The target was a GreA/GreB family elongation factor from Pedobacter.

Target sequence: MEIIFKLNFITFIMTTQETKKQIILTTGMFDILKDQIRRKKINPKNEGQIVSELRTAKQVNRRDLPANIVDVYKKVVVREINSGEALTYLFVPANVARAKHGTISILSEVGLALLGHEVDSIIEWHTEEGEKAFRIEEVSDL

Starting nanobody, numbered sequentially along the chain: EVQLVESGGGVVQPGGSLRLSCVASRILVSRSIMAWYRQTPGNQRDWLATILRRGSIHYADSVKGRFTVSRDNAKNTVYLQMNSLRPEDTALYYCRDSRSGYWGQGTLVTVSS

All structures and effects on binding described here were computed, not measured.

The first mutant was S98T, in the binder's CDR3, where the serine lay against target I122. Predicted binding deteriorated versus the starting design, which remained the parent. The mutant could not be placed reliably on the target, perhaps because a branched side chain fitted poorly against this strand.

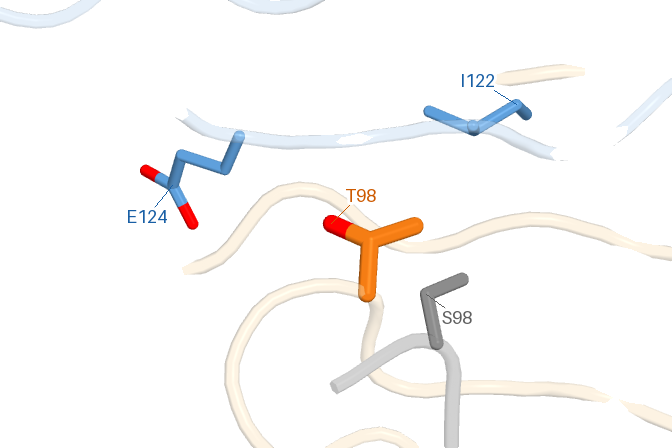
S98T beside target I122 and E124, with the old side chain gray, the new one orange and target residues blue. Here and below, any dashes link polar atoms that lie close in one sampled model; the text follows the consensus of the predictions, so the two can differ.

H58A changed a CDR2 histidine that hydrogen-bonded to the backbone of target I81 and rested against I81 and N82. With this swap, the models suggested, binding would be compromised. No dependable binding mode emerged. Alanine could supply neither the hydrogen bond nor the ring's surface.

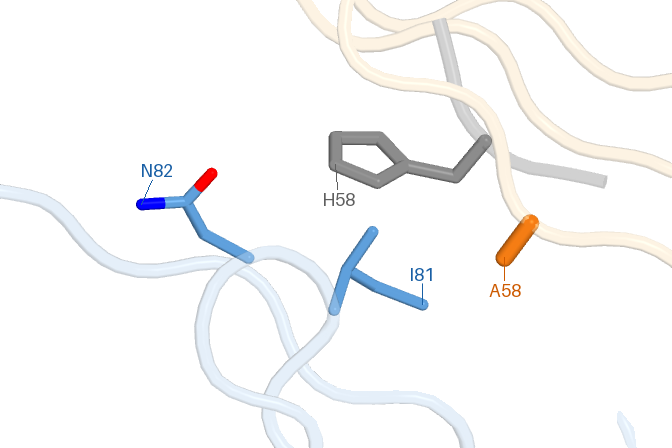
H58A with target I81 and N82.

H58F put phenylalanine in place of the same histidine, facing target I81 and N82. The result was a predicted regression from the parent, again with an uncertain placement. Since a ring alone did not suffice, the polar nitrogens of histidine probably mattered.

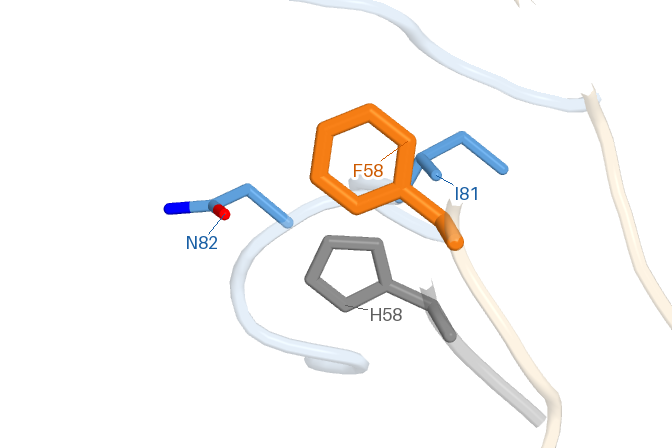
H58F with target I81 and N82.

L52T replaced a CDR2 leucine that only grazed target N82 and A133. Binding was expected to improve, and this mutant became the parent. The threonine just brushed I81 and N82, but binder S98 gained contact and a hydrogen bond with target E124. The benefit may have been indirect, with a smaller, more polar residue letting the binder settle differently.

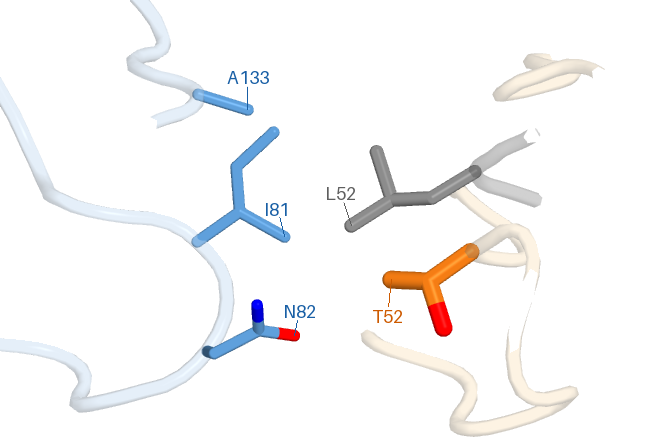
L52T with target I81, N82 and A133.

R99D reversed the charge of a CDR3 arginine at the fringe of target E124 and E131. Predicted binding deteriorated sharply, and the models found no convincing arrangement of the complex. An aspartate near two glutamates would likely be repelled where arginine had been attracted.

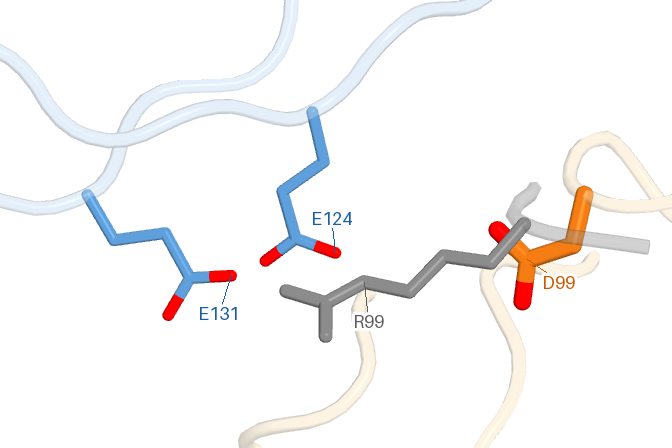
R99D with target E124 and E131.

R53N swapped out a CDR2 arginine that formed a salt bridge with target E124. Modelled binding was severely compromised, and the binder's position became uncertain. Short, neutral asparagine presumably lacked the reach and charge to pair with the glutamate.

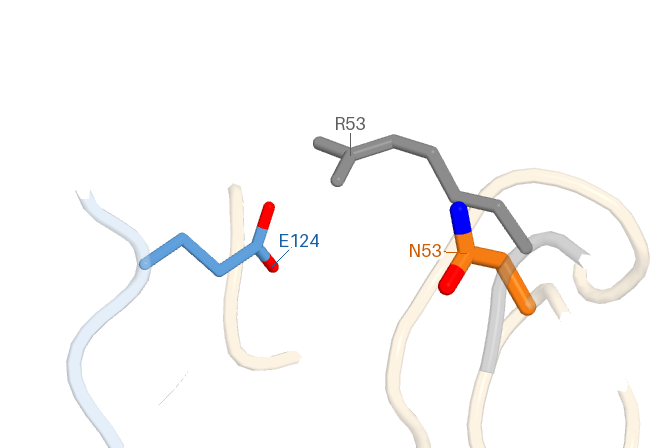
R53N with target E124.

I33H altered a CDR1 isoleucine that leaned on target E124. This was a large predicted regression from the parent. With no trustworthy complex to inspect, one could only infer that a polar ring was a poor substitute for the compact aliphatic side chain.

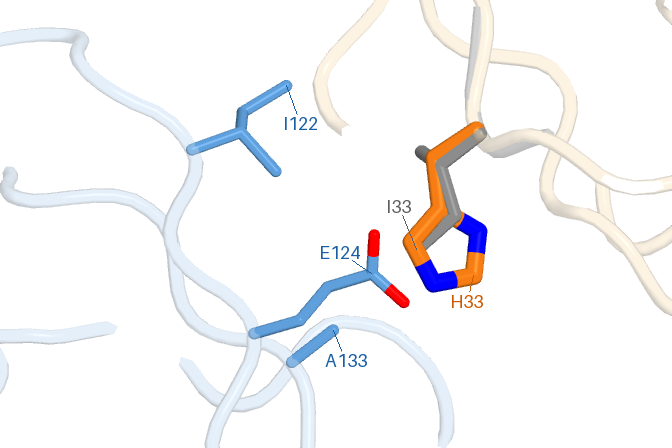
I33H laid onto the parent's pose, with target I122, E124 and A133.

A35F enlarged a CDR1 alanine that made only glancing contact with target I122. Binding was expected to weaken greatly, and the mutant had no well-defined placement. The light contact probably did not mean there was room for a phenyl ring.

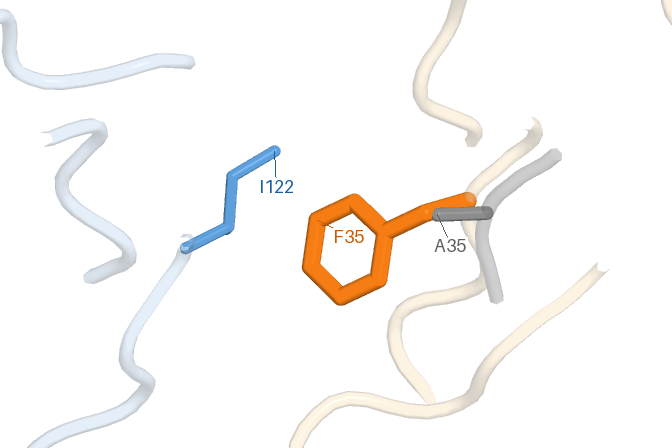
A35F with target I122.

G101Q added a side chain to a CDR3 glycine whose backbone hydrogen-bonded to that of target K21. Predicted binding improved over the parent, and the swap was carried forward alongside L52T. The glutamine kept the backbone bond and added a hydrogen bond to target S52, while binder Q44 gained one to the backbone of target V119. A long, flexible amide apparently suited the gap to the helix bearing S52.

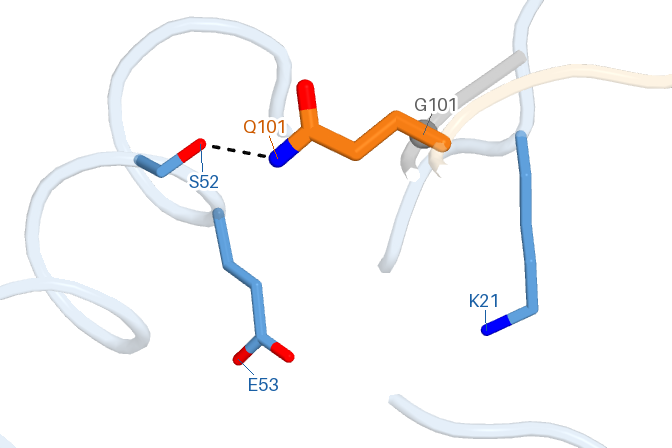
G101Q with target K21, S52 and E53.

R99P revisited binder R99, which in this parent lay against target E124 and formed salt bridges with both E124 and E131. Binding would be badly compromised, by the models' estimate, and no credible complex was obtained. Like aspartate, proline removed the positive charge, the likeliest shared cause. It may also have distorted the loop.

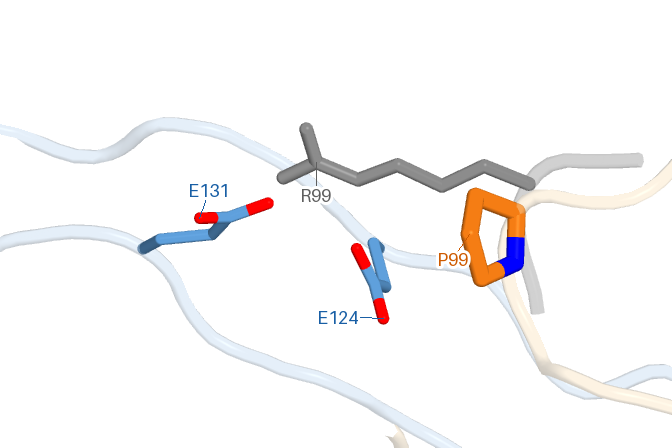
R99P with target E124 and E131.

Q101N shortened the binder glutamine that bonded to target K21 through its backbone and to S52 through its side chain. The outcome was a predicted step back from the parent. The K21 bond survived but the S52 bond did not, suggesting that asparagine fell one methylene short.

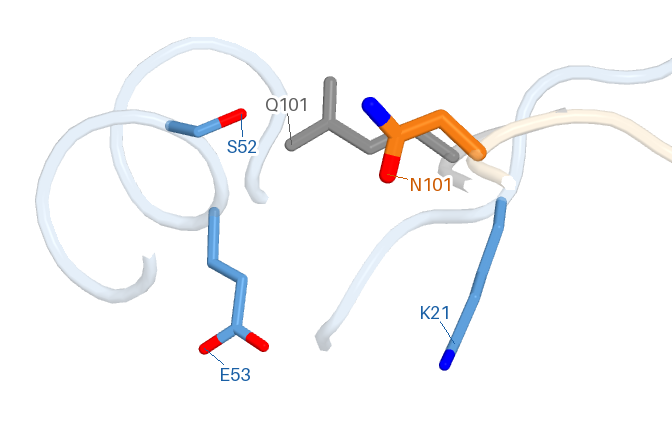
Q101N with target K21, S52 and E53.

Q101Y exchanged that same glutamine, the partner of target K21 and S52, for an aromatic residue. Binding was expected to weaken. Tyrosine kept the backbone bond and touched S52 without hydrogen-bonding to it, and binder Q44 lost its bond to target V119. Filling the space seemed a poor replacement for a well-placed polar group.

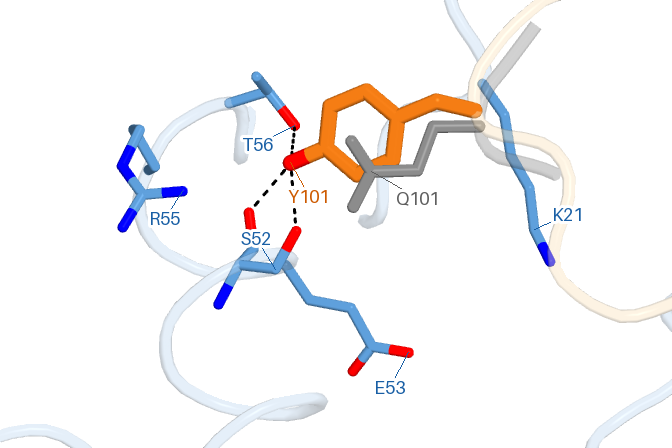
Q101Y with target K21, S52, E53, R55 and T56.

R96S changed a CDR3 arginine that pressed against target K21, putting two positive charges close together. Predicted binding improved, and this mutant became the parent. The serine hydrogen-bonded to K21, as now did the backbones of binder D97 and S100. Removing the arginine's charge and bulk probably let the loop gather around the lysine.

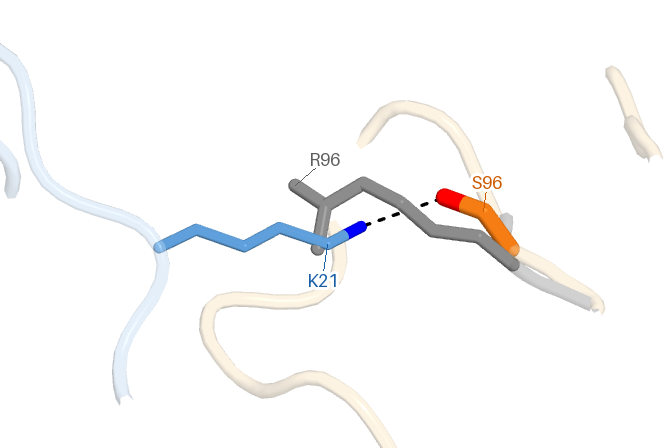
R96S with target K21.

D97S replaced the neighboring CDR3 aspartate, which reached target K21 through its backbone. In the models, the swap compromised binding. The backbone bond persisted, but binder S98 lost its packing against target I122, and R99 its packing against E124. The aspartate may have helped shape the loop, although its own contacts did not explain the result.

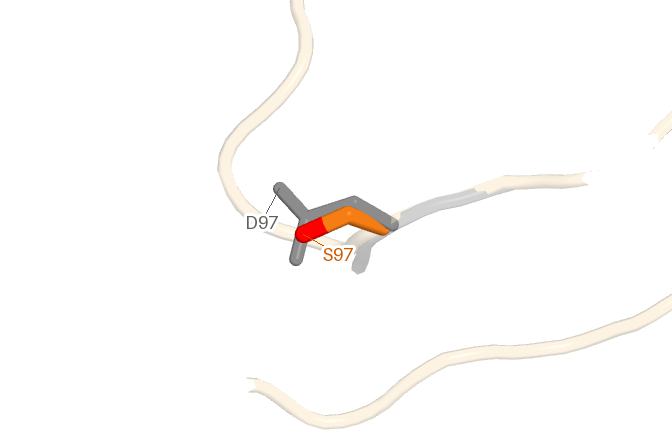
D97S, with no target residue close enough to be drawn.

S98H returned to the binder serine that now touched target I122 and E124 and hydrogen-bonded to E124. It was a large predicted regression from the parent. Histidine kept those contacts, and binder L92 gained one with target I13. However, binder I33 and R99 no longer nestled against E124, and Q44 lost its bond to target V119. Taken with S98T, this suggested a tight site where extra bulk displaced neighboring contacts.

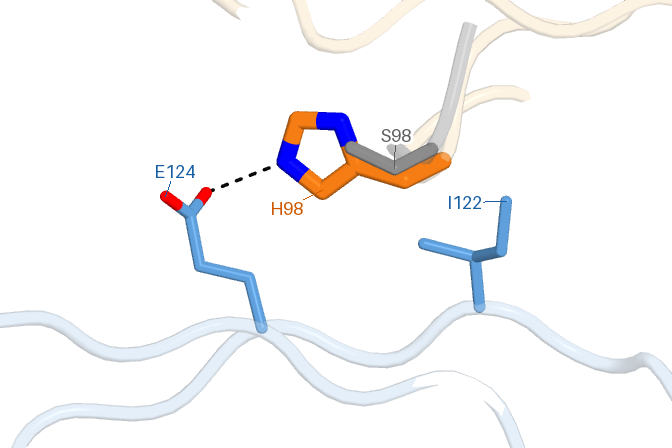
S98H with target I122 and E124.

The best design overall was L52T/R96S/G101Q. Its predicted binding was far better than that of the starting nanobody, though the modelled interface was only moderately certain.

Final sequence: EVQLVESGGGVVQPGGSLRLSCVASRILVSRSIMAWYRQTPGNQRDWLATITRRGSIHYADSVKGRFTVSRDNAKNTVYLQMNSLRPEDTALYYCSDSRSQYWGQGTLVTVSS

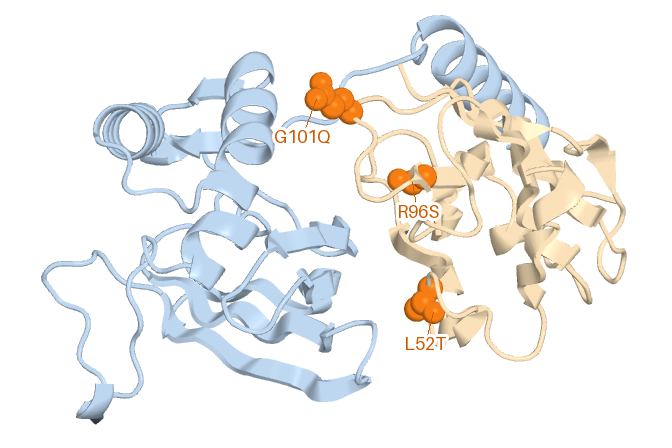
The final complex, with the target pale blue, the binder pale orange and the side chains that differ from the start as orange spheres.

The predictions favored a binder that met target E124 and E131 with positive charge, from R53 and R99, and kept compact residues along the I122–E124 strand: I33, A35 and S98. Around target K21, they favored a small, neutral hydrogen-bonding residue at binder position 96 and CDR3 backbone bonds to the lysine. Position 101 did best with glutamine, long and polar enough to bond to target S52. Threonine was preferred to leucine at binder position 52, and D97 and H58 were worth keeping, although H58 was not among the final model's contacts.

The binder's framework also carried part of the interface. P41, T90, L92 and L108 covered the target's hydrophobic helix face at F5, F9, F12 and I13, while Y37 and W47 engaged target D120 and W103 met T19 and K21. None of these positions was varied, so their preferences remained untested.

The predictions argued against added bulk at binder positions 35 and 98, a polar ring at 33, arginine at 96 beside the target's lysine, and loss of either arginine facing its glutamates.